Shaping a minibinder against an XRE-family transcriptional regulator

We began with a helical minibinder of 81 residues, for which the model found no convincing position on the target. That target was a transcriptional regulator from Hyphomicrobiales with an XRE-family helix-turn-helix domain, and the sequence used may cover just one domain of it. All the structures and outcomes here came from prediction rather than measurement, and real binding may differ.

The target sequence: MLKLKQYLEKHKITHAAFAEKVGVSQATVNRYVSGDRSPSKRTILRIKEATKGFVKERDWFVQMDRAA

The starting binder: SEALLFRRAKEAIRLRRKAKAAGKNVKKAKKLLKQAINSLATQYEILLNADKMDPDEVKRKIKALEKETIRLIKKIERAAN

In silico complex, binder last:
């Protein structure tokens, strides 16, 4: 997911560090960034908090347009 | 429901793709799809945060956004035909 990738790159946060912060594995964060996996409702809210509101709930829905 | 939101998004995307393939109203259909997706995304955001909101306000906002989404999908369908 592009917005998550942008946040992590801008703030120089590794996927491992972010995974630890939101309570998932690094492999799971890799898949969130690539778009191969969408997070659960709970994890979406944790990511929103961890990114200071940059990555919002709606952003995981809006990415569906890219898949078309 | 959440499932209904995803179903409506898929239909809107299908209709925009139909317009693009036919070369009909391509710019208009793209703009209408963006509006429909934004309306659906707002509904999704409200549903995920509903426990922190006034239930009557949630119900009213969702109903209004659903009406708007249906109207937009019909416009995309017309643009694709």
């Amino acid at each position: 997911m592009l917005k998550l990738k942008q946040y992590l790159e801008k703030h120089k946060i590794t996927h491992a560090a972010f995974a630890e912060k939101v309570g998932v594995s690094q492999a799971t964060v890799n898949r969130y960034v690539s778009g191969d996996r969408s997070p659960s409702k709970r994890t979406i809210l944790r990511i929103k908090e961890a990114t200071k509101g940059f990555v919002k709930e709606r952003d995981w829905f809006v990415q569906m347009d890219r898949a078309a | 429901s959440e499932a209904l939101l995803f179903r409506r998004a898929k239909e809107a995307i299908r209709l925009r793709r139909k317009a693009k393939a036919a070369g009909k109203n391509v710019k208009k259909a793209k703009k209408l799809l963006k509006q429909a997706i934004n309306s659906l995304a707002t509904q999704y955001e409200i549903l995920l945060n509903a426990d922190k909101m006034d239930p009557d306000e949630v119900k009213r906002k969702i109903k209004a956004l659903e009406k708007e989404t249906i109207r937009l999908i019909k416009k995309i369908e017309r643009a694709a035909n």

Each step altered the best design so far, which we will call the template. The first, F6V+N38E+Y44L+L48G, was predicted to be deleterious. It shrank three bulky side chains on the binder's first two helices and added an acid to the second. Glycine tends to destabilize a helix, but neither design could be placed reliably, so there were no contacts to explain the difference. The starting design remained the template.

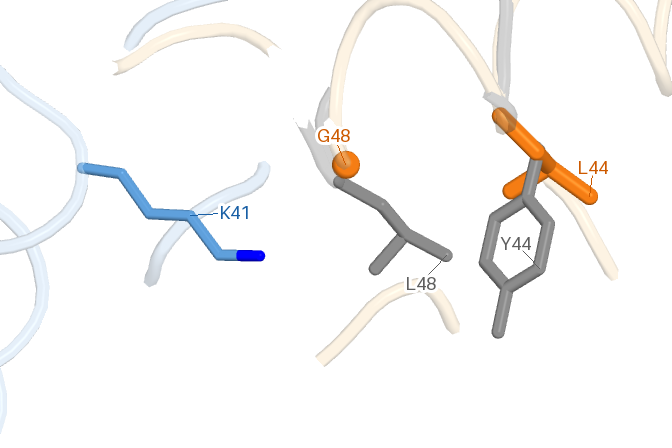
Y44L and L48G near target Lys41, with the old binder laid onto the new pose, old side chains in gray, new ones in orange and target residues in blue. Here and below, any dashes link polar atoms that lie close in one sampled model; the discussion ignores those that don't recur across predictions.

Next came K10R, on the first helix, and it was predicted to be neutral. One long, positive side chain replaced another, and the binder's position stayed as uncertain as before. The substitution was not kept.

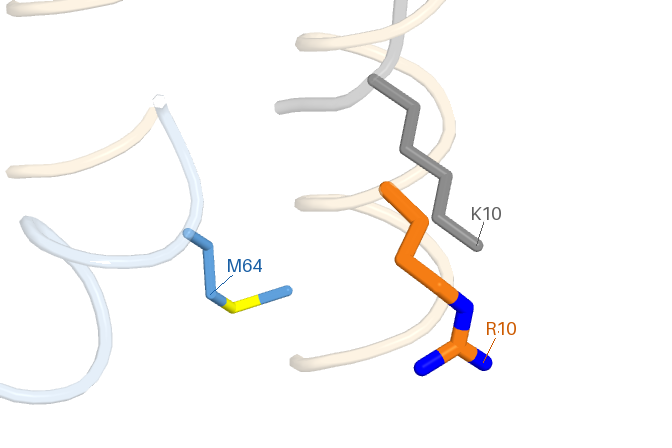
K10R on the binder, shown with target Met64.

The third step, E2D+N38D+Y44M+E66D, gave what was expected to be a much stronger binder, and it became the template. The model now settled on a definite pose. Binder Met44, on the second helix, nestled against target Lys41, Ile44, Glu57 and Phe61. On the same helix, Asp38 formed a salt bridge with target Arg58. On the first helix, Asp2 lay against target Lys41 and hydrogen-bonded to its backbone, while Asp66, on the third, made no lasting contact.

A plausible reading was that flexible methionine fitted a largely nonpolar patch while two short acids secured the polar sites around it. Because the four substitutions arrived together, none could take the credit alone.

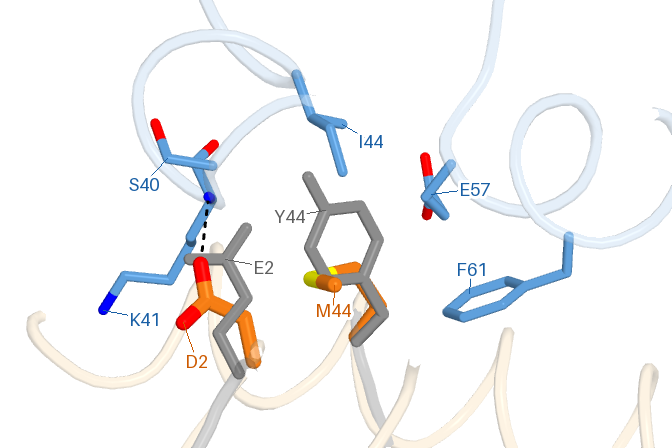
Y44M and E2D with target Ser40, Lys41, Ile44, Glu57 and Phe61, the old binder laid onto the new pose.

With D38P, the design became far less likely to bind, by the model. Binder Asp38 had paired with target Arg58, and with proline there the pose was no longer dependable. Proline has no charge to offer and also interrupts a helix's backbone hydrogen bonds, so either effect could have been responsible. Asp38 stayed.

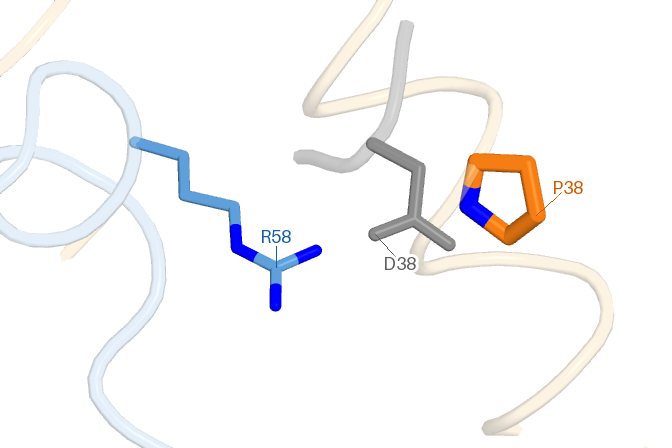
D38P on the binder, shown with target Arg58.

Then F6Q+I37V+M44I+E45Y was tried, and was predicted to be strongly deleterious. In the template, binder Phe6 touched target Ser38, Ile44, Trp60, Phe61 and Met64, and binder Ile37 touched target Arg58, Phe61 and Val62. Together with Met44, they closed around the target's Phe61 ring. Making one polar, one shorter and one branched may have spoiled that fit, and the variant had no clear placement. Any relief from removing binder Glu45, which sat near the similarly charged target Glu57, could not be seen. The set was dropped.

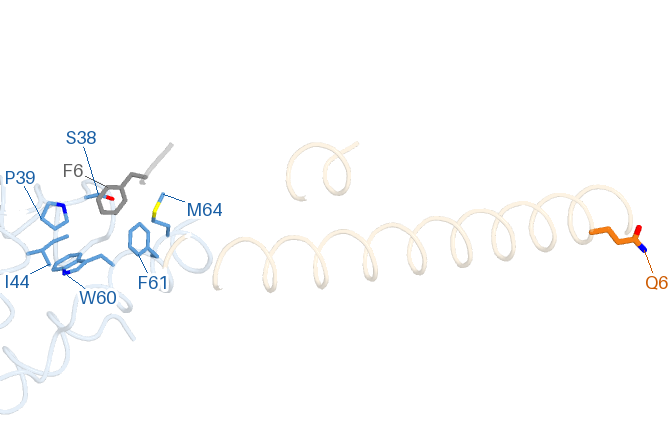
F6Q with target Ser38, Ile44, Trp60, Phe61 and Met64, the variant laid onto the earlier design's pose.

A9L+I13K+R17A+I37L was expected to make a much weaker binder, and was also discarded. Binder Ala9 had fitted against target Phe61 and Met64, Ile13 against target Met64 and Asp65, and Arg17 had formed a salt bridge with that aspartate. The model could not position the variant with any certainty. Crowding at position 9, a charge at 13, the missing arginine and a reshaped side chain at 37 were all possible causes.

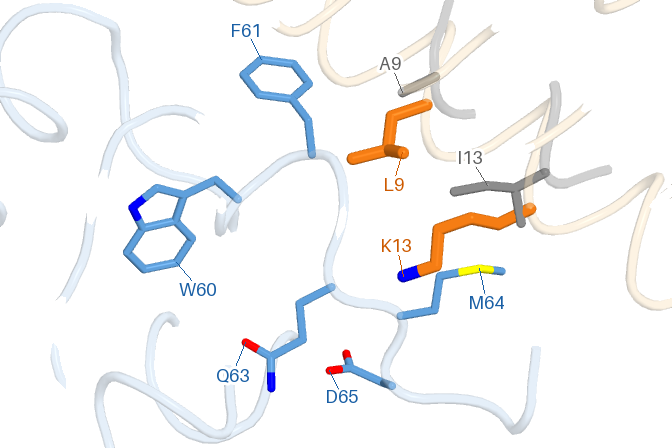
I13K and A9L with target Trp60, Phe61, Gln63, Met64 and Asp65.

The model judged F6K+A9K+K10R+M44F far less likely to bind than the template, which was retained. Here the binder shifted. Its Lys6 only grazed target Phe61 and Met64, Arg10 found no steady partner, and Phe44 kept target Glu57 and Phe61 but lost Lys41 and Ile44. Binder Asp2 also let go of target Lys41. New contacts did appear, including hydrogen bonds from binder Lys9 to the target backbone and from binder Asn49 to target Glu57, but they apparently did not make up for the original fit.

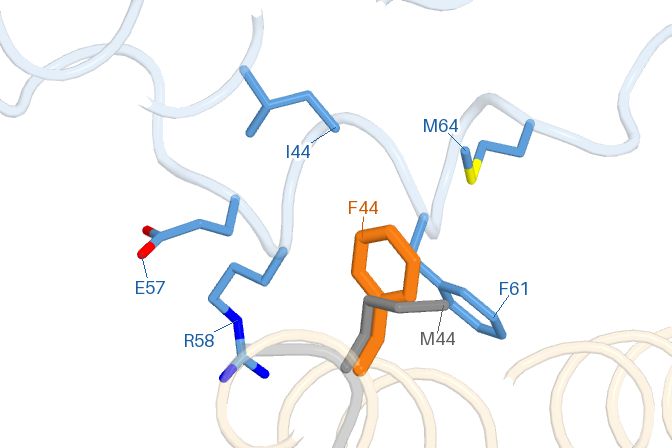
M44F with target Ile44, Glu57, Arg58, Phe61 and Met64, the old binder laid onto the new pose.

For R17Y, on the first helix, the prediction was neutral. Binder Arg17 had hydrogen-bonded to the backbone of target Met64 and Asp65 as well as making its salt bridge, whereas tyrosine merely brushed target Asp65 and Ala67. This suggested that those polar contacts added little, as often happens when water competes for them. The template was unchanged.

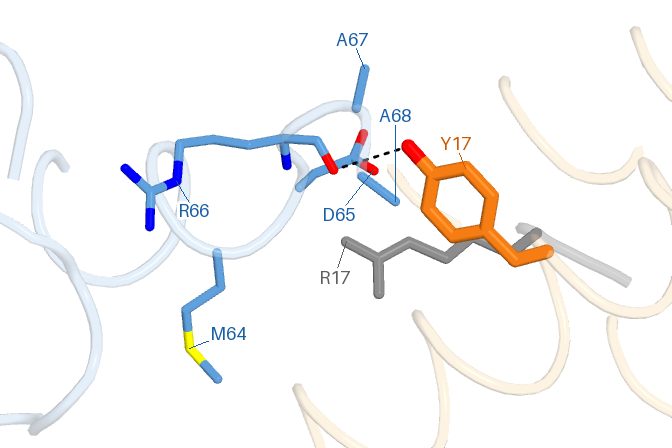
R17Y beside the target stretch from Met64 to Ala68.

N49Y, on the second helix, was predicted to be beneficial and was carried forward. Binder Asn49 had made no consistent contact, but the tyrosine rested on target Leu45, and neighboring binder Leu48 now engaged target Ile44 and Leu45. The larger ring seemed to extend the hydrophobic interface onto a surface that asparagine had left unused.

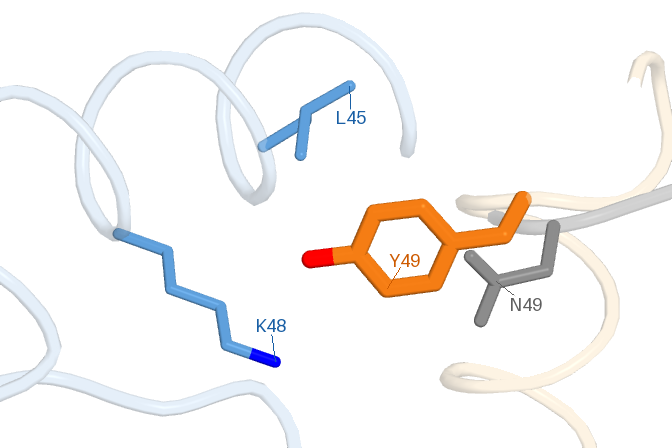
N49Y with target Leu45 and Lys48.

On that new template, L40I left the design about as likely to bind, by the model, and was not adopted. Both leucine and isoleucine reached target Phe61 from the second helix, although binder Ala9 lost touch with that ring. The position appeared to tolerate a change in branching between side chains of equal size.

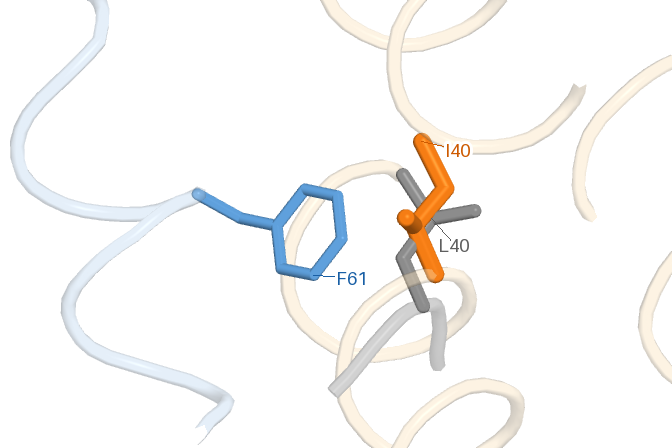
L40I on the binder, shown with target Phe61.

F6K was then tried alone, and the result was expected to be a far weaker binder. Where phenylalanine had spread across the target's hydrophobic patch, lysine offered just a hydrogen bond to the backbone of target Pro39. Binder Met44 and Leu48 also lost contact with target Ile44. This step isolated position 6, and suggested that its ring both covered nonpolar surface and helped seat the second helix.

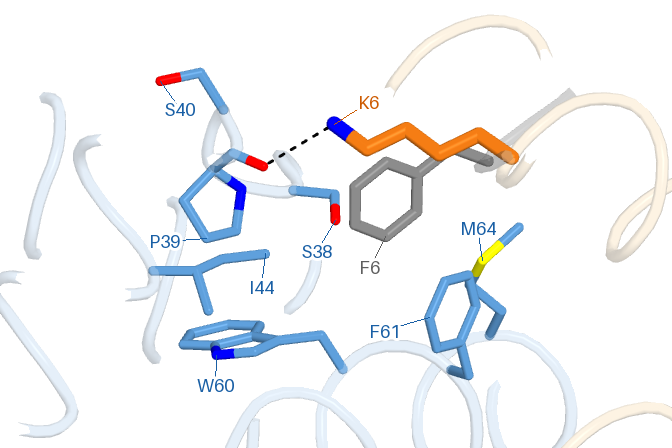
F6K with target Ser38, Pro39, Ile44, Trp60, Phe61 and Met64.

The following substitution, D2F, was predicted to be severely deleterious, so Asp2 was retained. Phenylalanine leaned on target Lys41 and Ile44, but could not reproduce the aspartate's hydrogen bond to the Lys41 backbone. Meanwhile binder Phe6 lost target Ile44, and binder Met44 lost target Lys41. That lysine sits at the start of a target helix, where exposed backbone amides welcome a short acid, which probably explained why extra nonpolar bulk was a poor exchange.

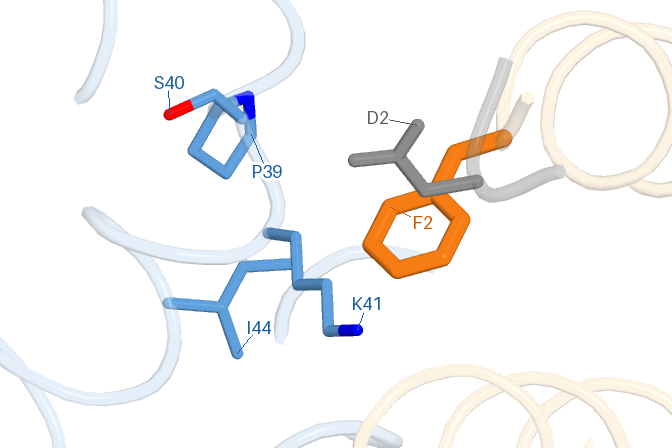
D2F with target Pro39, Ser40, Lys41 and Ile44.

K34D+Y49W yielded an expected weaker binder and was set aside. Binder Lys34, on the second helix, had been close to the positive target Arg58, yet an aspartate in its place hardly reached the arginine. Binder Trp49 still met target Leu45, but binder Leu48 lost target Ile44 and Leu45, and Phe6 also lost that isoleucine. The bulkier ring may have disturbed its neighbors, though the two substitutions were not separated.

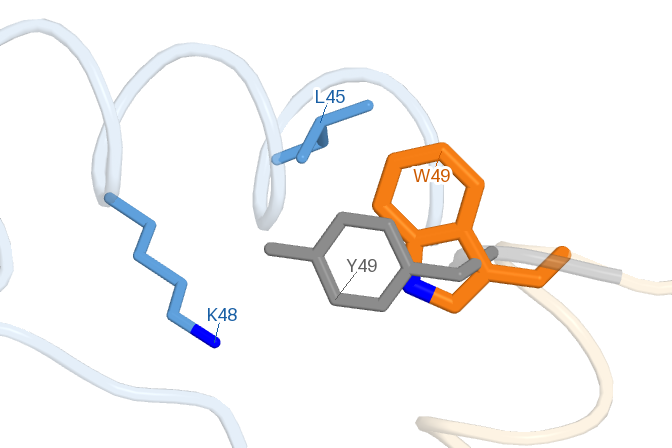
Y49W with target Leu45 and Lys48.

After L5F+L47W, binding was much less likely, by the model, and the template stood. Binder Phe5 kept the leucine's contact with target Phe61 and added Lys41. Binder Trp47 also pressed on that lysine, which Leu47 had scarcely touched, and binder Glu45 gained a salt bridge to target Lys48. However, binder Phe6 lost target Trp60, and binder Leu48 lost target Ile44. The added bulk perhaps strained the central fit, but the contacts did not fully explain so large a decline.

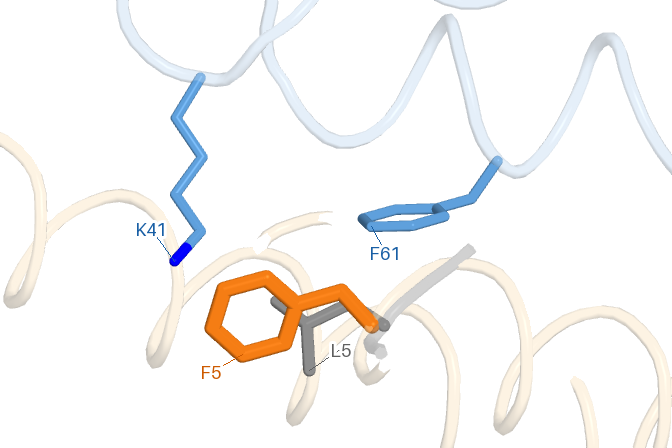
L5F with target Lys41 and Phe61.

The pair L5Y+L40I was predicted to be highly deleterious and was rejected. Both binder leucines had lain against target Phe61, and the variant lacked a trustworthy pose. Since L40I alone had been neutral on this template, suspicion fell on Tyr5, by itself or in combination. Like the previous step, this suggested that an aromatic ring fitted poorly at position 5.

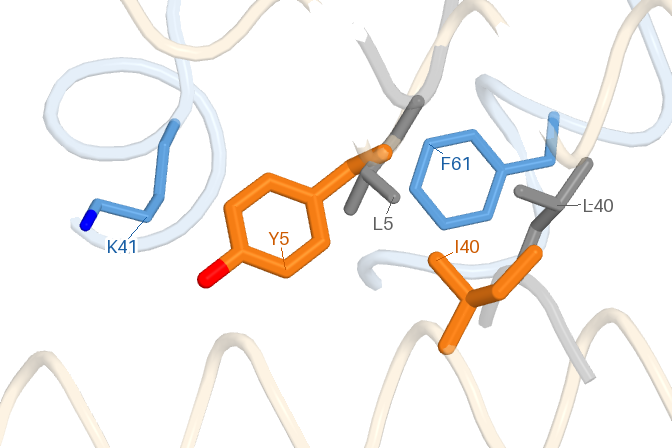
L40I and L5Y with target Lys41 and Phe61.

L5I+R17L was expected to give a stronger binder, and this design became the template. Binder Ile5 stayed on target Phe61, while Leu17 gave up the salt bridge to target Asp65 and rested against target Ala68. A nonpolar side chain plausibly suited that alanine, but neither substitution was tested alone. Binder Phe6 also lost target Ile44 and Trp60, so the contacts only partly explained the gain, and those losses evidently were not always costly.

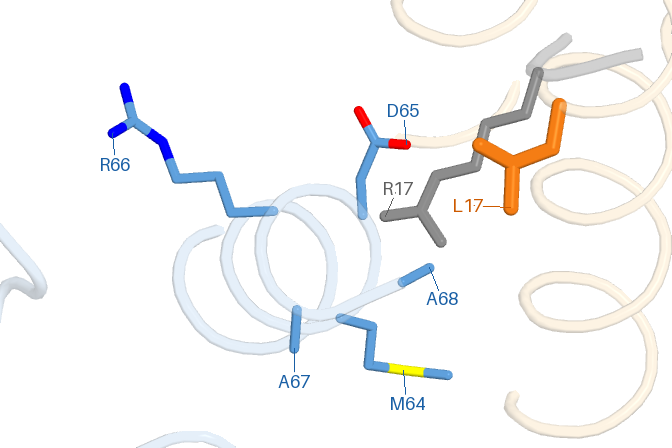
R17L beside the target stretch from Met64 to Ala68.

With I5L+Y49F, the model expected a much weaker binder, and neither substitution was kept. Binder Ile5 had contacted target Phe61, and Tyr49 target Leu45, but the variant could not be placed with confidence. Leu5 had been compatible with a clear pose in earlier templates, which pointed toward the loss of the tyrosine hydroxyl. No hydrogen bond from that group to the target had been seen, however, so the cause remained uncertain.

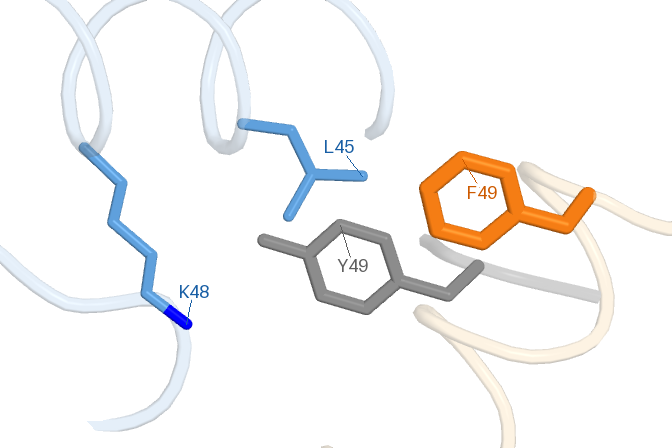
Y49F with target Leu45 and Lys48.

The best design overall therefore carried E2D+L5I+R17L+N38D+Y44M+N49Y+E66D. It had a confidently predicted interface and was expected to be a far stronger binder than the starting design.

The final binder: SDALIFRRAKEAIRLRLKAKAAGKNVKKAKKLLKQAIDSLATQMEILLYADKMDPDEVKRKIKALDKETIRLIKKIERAAN

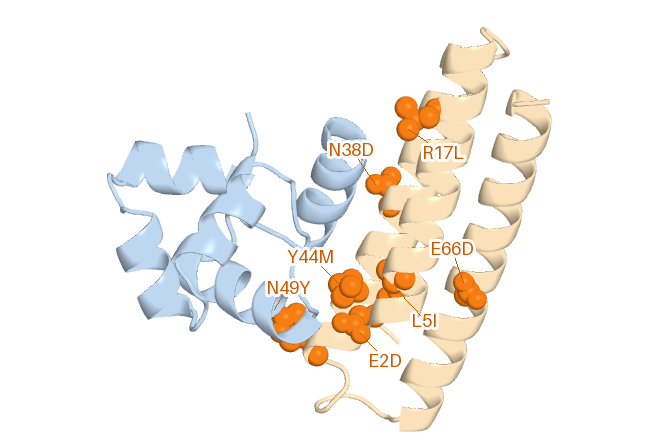
The whole final complex, with the target in pale blue, the binder in pale orange and side chains that differ from the start as orange spheres.

So what did this target want from a binder? The predictions favored a two-helix hydrophobic face fitted around target Phe61, reaching to Met64 on one side and to Ile44 and Leu45 on the other. On the binder's first helix, that meant an aliphatic side chain at position 5 and phenylalanine at 6, accompanied by small Ala9 and nonpolar Ile13. On the second, it meant Ile37, leucine or isoleucine at 40, flexible Met44, Leu48 and tyrosine at 49. Single substitutions supported Phe6 and Tyr49, while most other preferences rested on contacts and grouped changes.

Around that face, the model favored short acids at binder positions 2 and 38, for the backbone of target Lys41 and the charge of target Arg58. Binder Arg16 paired with target Asp65, and position 17 did not need a charge. The predictions argued against lysine at 6, phenylalanine at 2 and proline at 38, and more tentatively against aromatic rings at 5 or other rings in place of Tyr49. They favored extending the hydrophobic face where there was room, while preserving its close fit and its polar anchors.